Client: The site on this bacterial PUA domain-containing protein poses a mixed chemical problem. Small helix residues (Gly12, Ala15, Ala16) leave a shallow greasy surface beside Leu19, while the loop Met67-Gly68-His69-Lys70 offers backbone polar groups, and Lys21 and Lys70 bring positive charge. How does an antibody Fv satisfy all of that? The two sequences are:

Target: LKTKGSMMIDTGAVAALHLGKSLLSVGVTGIEGDFHKGDAICILNTDKHEIARGLTNYAASDAKKIMGHKSSAFENILGYGGCAEMIHRDDLVLHAGKKS
Starting Fv, VH then VL: VH: QVQLQESGPGLVKPSQTLSLTCTVSAYTMNDLDRWNWIRQHPGKGLEWIGYIIFGELTFYNPSLKSRVTISRDTSKNQFSLKLSSVTAADTAVYYCARDSLVSPDESWGQGTTLTVSS VL: DIQMTQSPSSLSASVGDRVTITCRASQNVTGNFAWYQQKPGKVPKPLIYSISFLQSGVPSRFSGSGSGTDFTLTISSLQPEDVATYFCHQETRLPSTFGAGTKLELK

Backbone model:
């Protein structure tokens, strides 16, 4: 209904999202589910807690091929040029975190 | 093209704080690059110390956890390492390095030797 | 932490030999994997990024391959200037970690 899968991300990527940055594939450490470009997916921290949701720029099969790779390698890996971001910051919603 | 140069003392006494500076030239530091410190112990491999990214965000090797601080000074195009309470085990060649999250661009300084000795 | 185990720790080979160096990770590693070359008395130099892509200026006799936990650096025909220590490196999970190195010498 709401999401079609999930992406697990490293601690550096978690921090980047909290600073309003896009999710880059270099920070993705795991992919679950079967989804298409434009689908909503859950974004999980290293403890598998959902911290955000976003619209993926890549289908699950392509996302699995490029996870951990830098965007400069995408055309060589995928056979086509695509977005540098796995999920653009404008398509990403953070769950509210408690601040002191 | 991008040039990084480490500077600091060559000799530090046990229990003191090591302070190193990396000066970046031919390139203006930006928020999207990672500004790393790495060290190489005598006769051993390489150990990642930490990096600073997005201007202010730091990540440290847990093995050095409370002893390490990395900071940057954008007005001087520099970033620095402080390592407190040093021991002989901290004797190493210390490198600063820049890398990119999006491209293979990676630059290392020439390294500076730190010896911890009385 | 992801431990990177390189083998062999050292090897000797003749000019023209095919050389293979392996690196095994204690956990799955994504595309955040690289090889470095360090010639005697020099700073480590990036050699291969993203598992298999050559850094600029690296001769085509170098190649990288692998996935998951098993990775390989290959030199198809060893040259005298390839004498160095080679390190693998992962950044899939912090702290990023290096292998202990493989020292390559000429016979």
């Amino acid at each position: 209904l709401k999401t079609k899968g999930s992406m697990m991300i490293d601690t550096g990527a978690v921090a980047a999202l909290h600073l309003g940055k896009s999710l880059l594939s270099v920070g993705v450490t795991g992919i679950e589910g079967d989804f298409h470009k434009g689908d909503a997916i859950c974004i999980l921290n290293t403890d598998k807690h959902e911290i955000a949701r976003g619209l993926t720029n890549y289908a699950a099969s392509d996302a699995k091929k490029i996870m951990g790779h830098k965007s400069s390698a995408f055309e060589n890996i995928l056979g086509y040029g695509g977005c540098a971001e796995m999920i653009h910051r404008d398509d990403l919603v953070l769950h509210a975190g408690k601040k002191s | 093209q991008v040039q990084l140069q480490e500077s600091g003392p060559g000799l530090v006494k046990p229990s003191q704080t090591l302070s190193l500076t990396c000066t970046v030239s031919a390139y203006t530091m930006n928020d999207l690059d990672r500004w790393n410190w790495i060290r190489q112990h005598p006769g051993k491999g390489l150990e990642w110390i930490g990096y600073i990214i997005f201007g202010e965000l730091t990540f440290y090797n847990p093995s050095l956890k409370s002893r390490v601080t990395i900071s940057r000074d954008t007005s001087k195009n520099q970033f620095s390492l402080k390592l407190s309470s040093v021991t002989a085990a901290d004797t190493a060649v210390y490198y600063c390095a820049r890398d990119s999250l999006v491209s293979p661009d990676e630059s290392w300084g020439q390294g500076t030797t730190l010896t911890v000795s009385s | 932490d992801i431990q990177m185990t390189q083998s062999p720790s050292s090897l000797s080979a003749s000019v023209g030999d095919r050389v293979t160096i392996t690196c095994r990770a204690s956990q799955n590693v994504t595309g955040n994997f690289a090889w470095y070359q360090q010639k005697p008395g020099k700073v480590p130099k990036p050699l291969i990024y993203s598992i298999s892509f050559l850094q600029s200026g690296v001769p085509s006799r170098f190649s990288g391959s692998g996935s998951g936990t098993d990775f390989t650096l290959t030199i198809s025909s060893l040259q005298p200037e390839d004498v160095a220590t080679y390190f693998c490196h992962q950044e899939t999970r912090l702290p990023s970690t290096f292998g202990a190195g493989t020292k390559l010498e000429l016979k």

Consultant: One caution first: every structure and every effect on binding here comes from a computer model scoring the interface, not from an experiment. Residues are counted sequentially along each chain, not by an antibody scheme. In the starting model, VH Phe54, Leu57 and Phe59 cover the small helix residues, the third VH loop runs along Lys70 and Ser72, and the VL lies over Met67, Gly68 and the helix at Ala73 to Ile77.

Client: Take the first VL loop. What do Gly31 to Asn and Asn32 to Tyr do together?

Consultant: This variant scores far below the best design so far, which is still the start. Gly31 pairs backbone to backbone with target Met67. Asn32 does the same with Gly68, and its side chain hydrogen-bonds to the backbone of Val26. With both substitutions, the model no longer places either residue reliably. Bulk at two tight positions may be the problem, but the pair cannot be separated.

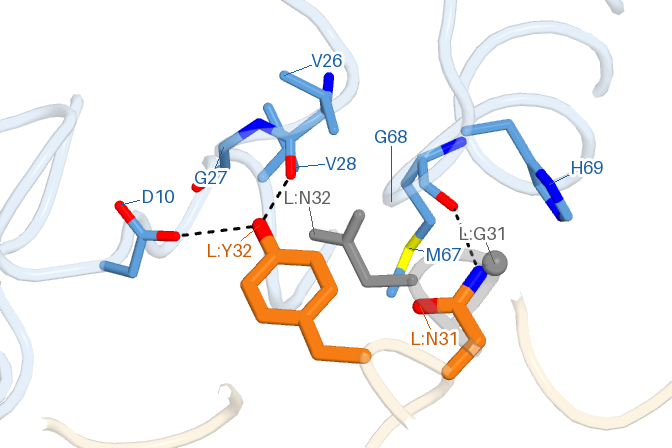
VL Gly31 to Asn and Asn32 to Tyr near target Val26, Met67 and Gly68; old side chains are gray, new ones orange and target residues blue. Throughout, dashed lines are the polar contacts of just the one model drawn; the text goes by what most predictions agree on, which may be fewer bonds.

Client: And Thr30 to Ile with Gly31 to Asp, in the same loop?

Consultant: Predicted affinity is much lower, so the start stands. VL Thr30 touches target Thr29 and Met67, next to the Gly31 pairing with Met67. Neither new residue gets a dependable position in the model. Asp adds both size and charge where glycine had no side chain, which may be costly, though Ile30 could share the blame.

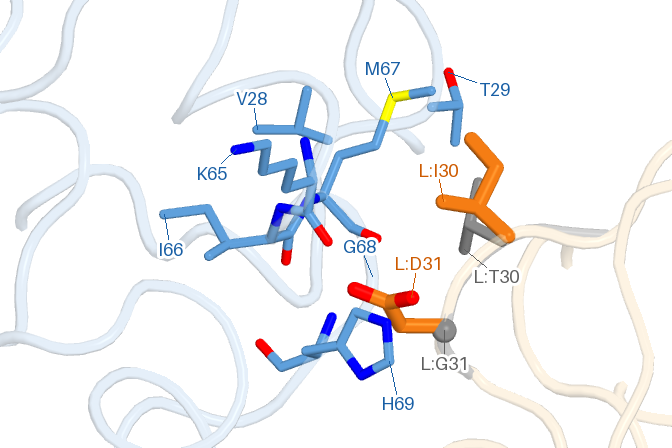
VL Thr30 to Ile and Gly31 to Asp, laid onto the earlier design's pose, near target Thr29, Met67 and Gly68.

Client: What if Gly31 to Asn comes with Phe53 to Val in the second VL loop?

Consultant: It is far inferior by the score and is not kept. VL Phe53 lies against target Ala73, Asn76 and Ile77, and valine has a much smaller surface to offer there. The model is unsure of both new residues, so the loss may come from either end, or both.

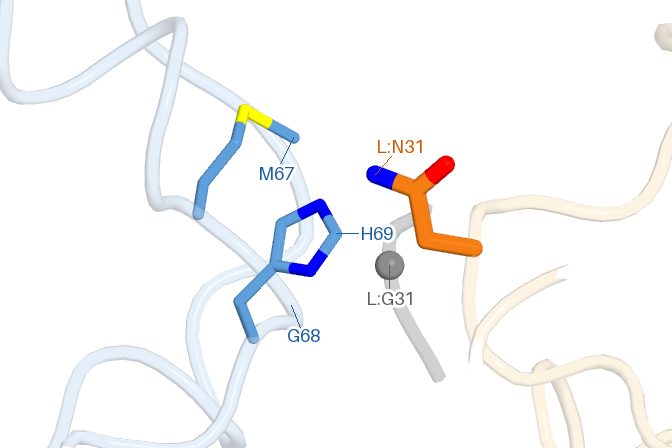
VL Gly31 to Asn near target Met67, Gly68 and His69.

Client: Then Gly31 to Ser alone, the smallest polar change?

Consultant: Even this single substitution puts the score far below that of the best design so far. The backbone pairing with target Met67 can no longer be modelled with confidence. Since serine is small, the likeliest inference is that the site tolerates hardly any side chain here.

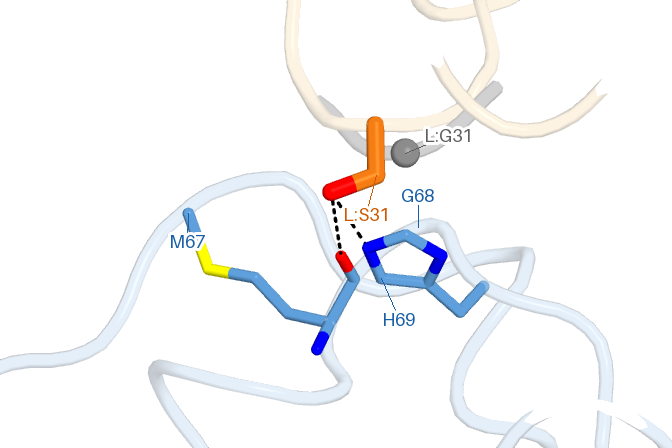
VL Gly31 to Ser near target Met67, Gly68 and His69.

Client: On the VH side, how does Leu57 to Phe fare?

Consultant: The score is essentially unchanged, and the substitution is not carried forward. Leu57 rests on target Ala15; Phe57 reaches Leu19 as well, and neighbouring VH Phe54 picks up Ala15. The extra contacts bring no predicted gain, and they do not show why.

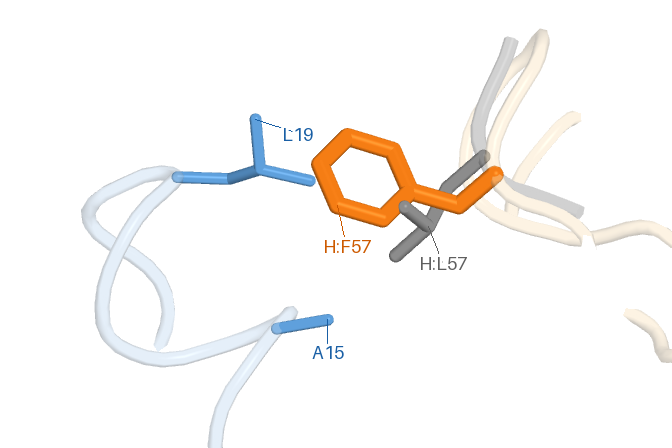
VH Leu57 to Phe near target Ala15 and Leu19.

Client: Back to the VL: Thr30 to Val, with Gly31 left alone?

Consultant: This variant is superior by the score and becomes the best design so far. Val30 touches the same target residues as Thr30 did, Thr29 and Met67. The two side chains are similar in size, so a plausible reason is that valine's greasier surface suits Met67 better than a hydroxyl does.

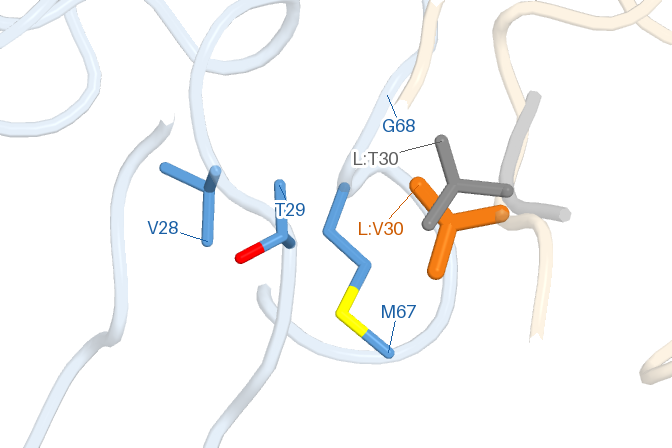
VL Thr30 to Val near target Thr29 and Met67.

Client: With Val30 in place, what about VH Arg34 to Lys and Ser100 to Asn?

Consultant: Predicted affinity is higher, and both substitutions are carried forward. In the start, Arg34 sits close to target Lys70, positive against positive; Lys34 has no lasting contact with the target. Position 100 keeps its backbone hydrogen bond to Lys70, while the unchanged VH Asp99 gains a salt bridge to that lysine. Less repulsion around Lys70 may help, but the two substitutions were never tested apart.

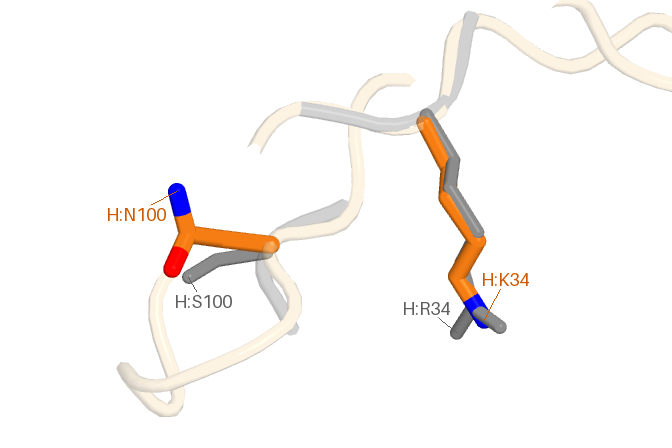
VH Arg34 to Lys and Ser100 to Asn, with no target residue close enough to be drawn.

Client: Could more polar rings work: VH Phe59 to Tyr with VL Phe53 to His?

Consultant: The score falls far below the best design so far, so neither is kept. Tyr59 still covers target Thr11 and Gly12. His53 still touches Ala73, Asn76 and Ile77, and even adds a hydrogen bond to Asn76. The contacts therefore don't explain the drop; exchanging greasy rings for more polar ones may carry a cost they don't show.

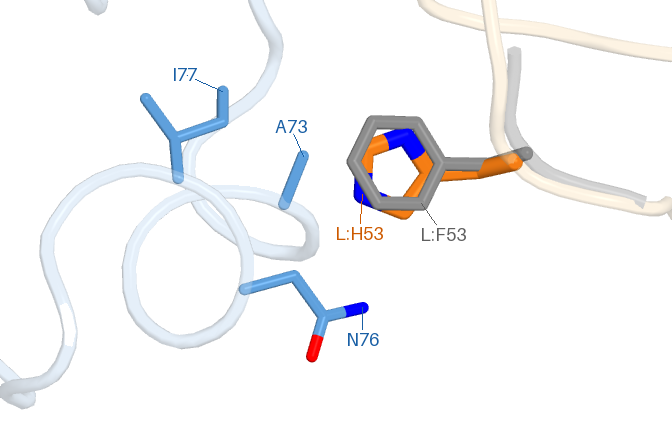
VL Phe53 to His near target Ala73, Asn76 and Ile77.

Client: And prolines: VH Pro104 to Leu together with VL Ser50 to Pro?

Consultant: Far inferior by the score, so the best design so far is unchanged. VH Pro104 only grazes target Lys70 and Ser72, whereas VL Ser50 rests against His69. In the variant, neither position is placed with any certainty. The contacts point to no clear culprit.

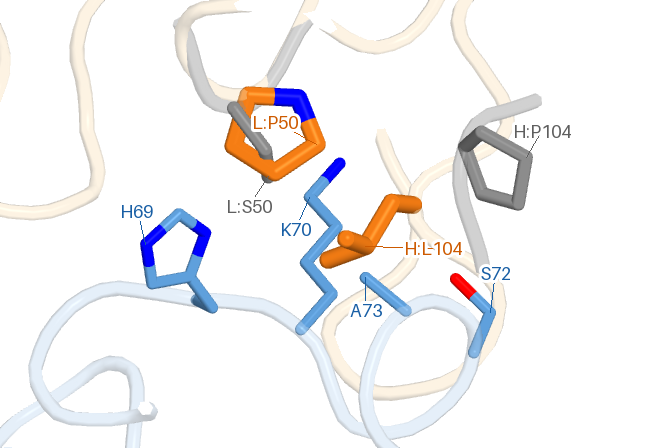
VH Pro104 to Leu and VL Ser50 to Pro, laid onto the earlier design's pose, near target His69, Lys70 and Ser72.

Client: Asp10 on the target looks open to a positive charge. Does VL Leu94 to Lys, with VH Phe59 to Tyr, exploit it?

Consultant: The salt bridge to Asp10 does form in the model, yet predicted affinity is lower, and the variant is set aside. VL Leu94 had only a marginal contact with target Thr11. On the VH side, Tyr59 keeps Gly12 but loses Thr11. The new charge pair evidently doesn't pay for whatever the two substitutions cost together.

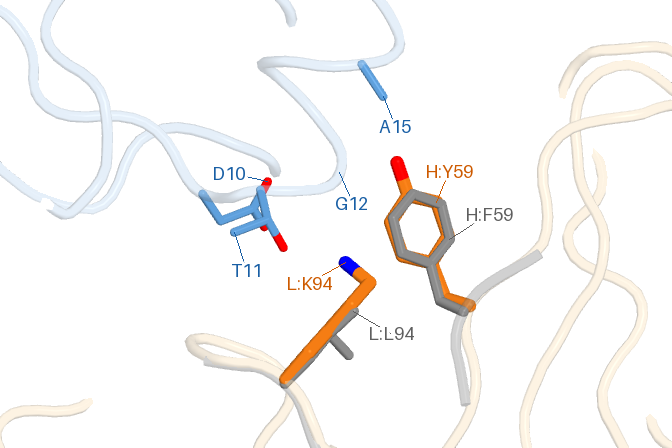
VH Phe59 to Tyr and VL Leu94 to Lys near target Asp10, Thr11 and Gly12.

Client: What happens with VH Phe59 to Gly and VL Ser50 to His?

Consultant: The variant scores far below the best design so far. Gly59 has no steady contact with the target, so the cover over Thr11 and Gly12 is gone. His50, by contrast, gains: it touches His69 and Lys70 and hydrogen-bonds to the backbone of Lys70. Losing the aromatic ring is the likelier cause, though His50 is not tested alone.

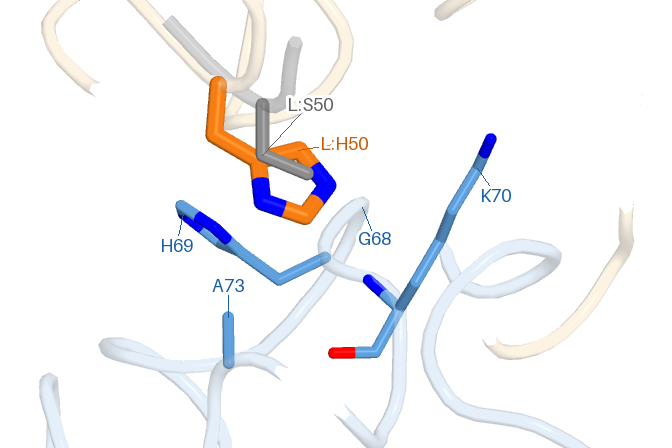
VL Ser50 to His near target His69 and Lys70.

Client: Then VH Pro104 to His with VL Phe53 to Tyr?

Consultant: By the score this is a tie, and the best design so far stays as it was. His104 hydrogen-bonds to target Ser72 through both its backbone and its side chain. Tyr53 still covers Asn76 and Ile77 but no longer Ala73. A gain on one side may offset a loss on the other, though the pair can't show that.

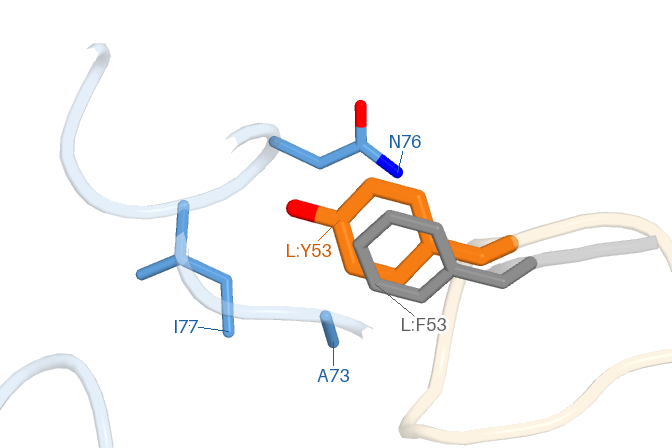
VL Phe53 to Tyr near target Ala73, Asn76 and Ile77.

Client: VH Leu32 to Asp, combined with VL Leu94 to Thr?

Consultant: This one is superior by the score, and both substitutions are carried forward. Leu32 had no steady contact with the target; Asp32 forms a salt bridge with target Lys21. VL position 94 barely meets Thr11 before or after. Opposite charges meeting at Lys21 are the likely source of the gain, but no variant isolates Asp32.

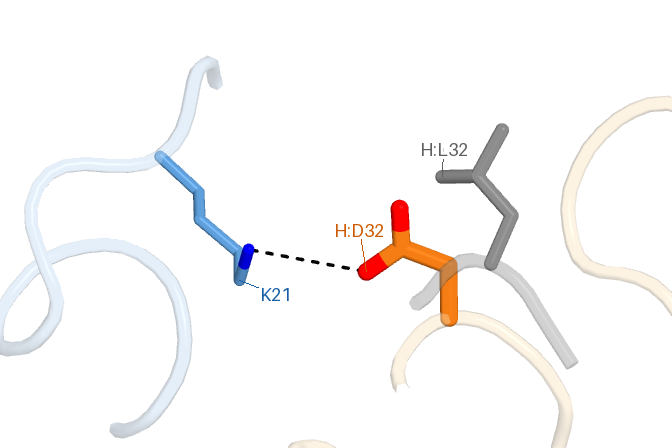
VH Leu32 to Asp near target Lys21.

Client: Would a larger ring do more at VH Phe59, as Trp?

Consultant: No, predicted affinity is lower, and Phe59 stays. Trp59 covers target Thr11 and Gly12 and adds Ala15, while VH Asp31 gains a salt bridge to Lys21 and VH Leu57 reaches Leu19. Against that, VH Leu101 loses Leu24. The larger ring may shift the VH slightly, at a cost these extra contacts don't cover.

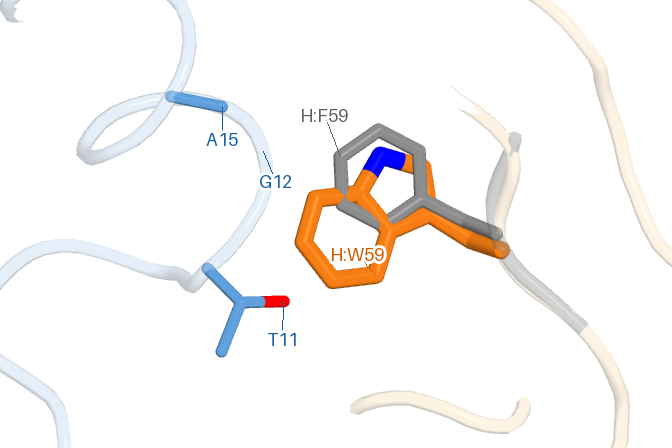
VH Phe59 to Trp near target Thr11, Gly12 and Ala15.

Client: In the first VL loop again, Val30 to Ala with Gly31 to Thr?

Consultant: The score drops far below the best design so far. Ala30 loses the steady contact that Val30 makes with target Met67. Thr31 hydrogen-bonds to the Met67 backbone and to His69, but the backbone pairing of position 31 with Met67 disappears, as does that of VL Asn32 with Gly68. New side-chain bonds seem a poor exchange for that pairing, although Ala30 may contribute to the loss.

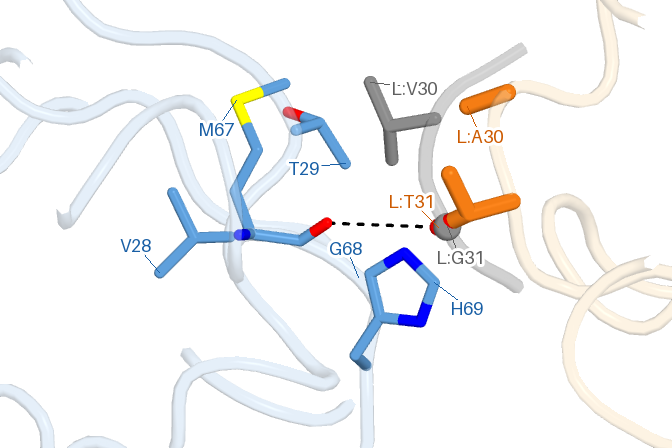
VL Val30 to Ala and Gly31 to Thr near target Met67, Gly68 and His69.

Client: And VH Pro104 to Asp with VL Asn32 to Leu?

Consultant: Far inferior by the score, so neither is kept. Asp104 grazes Lys70 and Ser72 just as proline did. Leu32 keeps the backbone pairing with Gly68 and touches Val26 and Lys70, but it cannot replace asparagine's side-chain hydrogen bond to the Val26 backbone. That lost polar contact is a reasonable suspect, not a proven one.

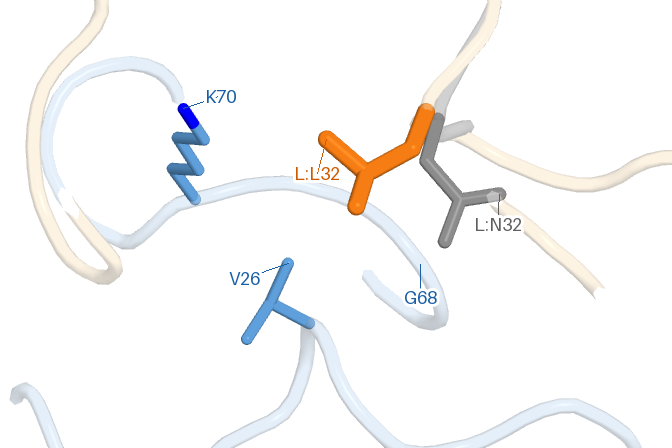
VL Asn32 to Leu near target Val26, Gly68 and Lys70.

Client: So which design finishes on top?

Consultant: The one carrying VH Leu32 to Asp, Arg34 to Lys and Ser100 to Asn, with VL Thr30 to Val and Leu94 to Thr. It scores far above the start, and the model is confident of its interface. Whether it really binds is unknown.

Final Fv, VH then VL: VH: QVQLQESGPGLVKPSQTLSLTCTVSAYTMNDDDKWNWIRQHPGKGLEWIGYIIFGELTFYNPSLKSRVTISRDTSKNQFSLKLSSVTAADTAVYYCARDNLVSPDESWGQGTTLTVSS VL: DIQMTQSPSSLSASVGDRVTITCRASQNVVGNFAWYQQKPGKVPKPLIYSISFLQSGVPSRFSGSGSGTDFTLTISSLQPEDVATYFCHQETRTPSTFGAGTKLELK

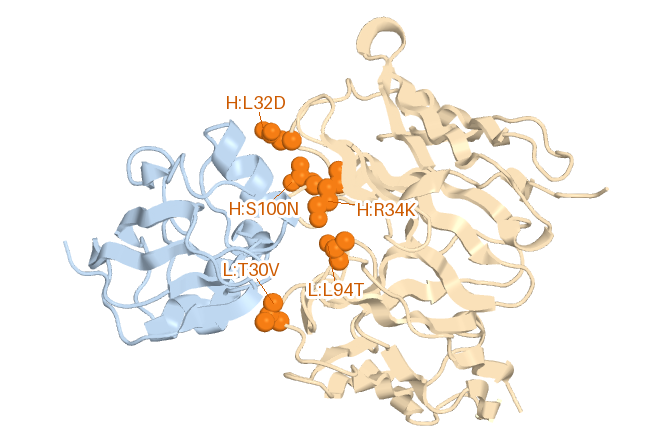
The whole final complex, target pale blue and binder pale orange, with the side chains that differ from the start as orange spheres.

Client: What, then, does this target want from a binder?

Consultant: The predictions favor a greasy VH patch over the small helix residues, with phenylalanine at 59: Trp alone scores lower, and the variants with Tyr or Gly there also lose, though each had a partner. Leu57 can become Phe without gain. Near the target's lysines, they favor acidic VH residues, Asp32 facing Lys21 and Asp99 facing Lys70, and no arginine at 34; those gains came in pairs, so the credit is shared.

On the VL, glycine at 31 is the firmest lesson. Ser alone is very costly, and every variant with Asn, Asp or Thr there fails badly too. Beside it, valine at 30 suits Met67, and Asn32 appears worth keeping for its bonds to Val26 and Gly68. An aromatic ring at 53 looks useful against Asn76 and Ile77: Tyr is tolerated in a pair, while the pairs with His or Val score far lower. What to avoid is bulk at 31, and trusting a new hydrogen bond or salt bridge by itself, since several variants gain one and still lose.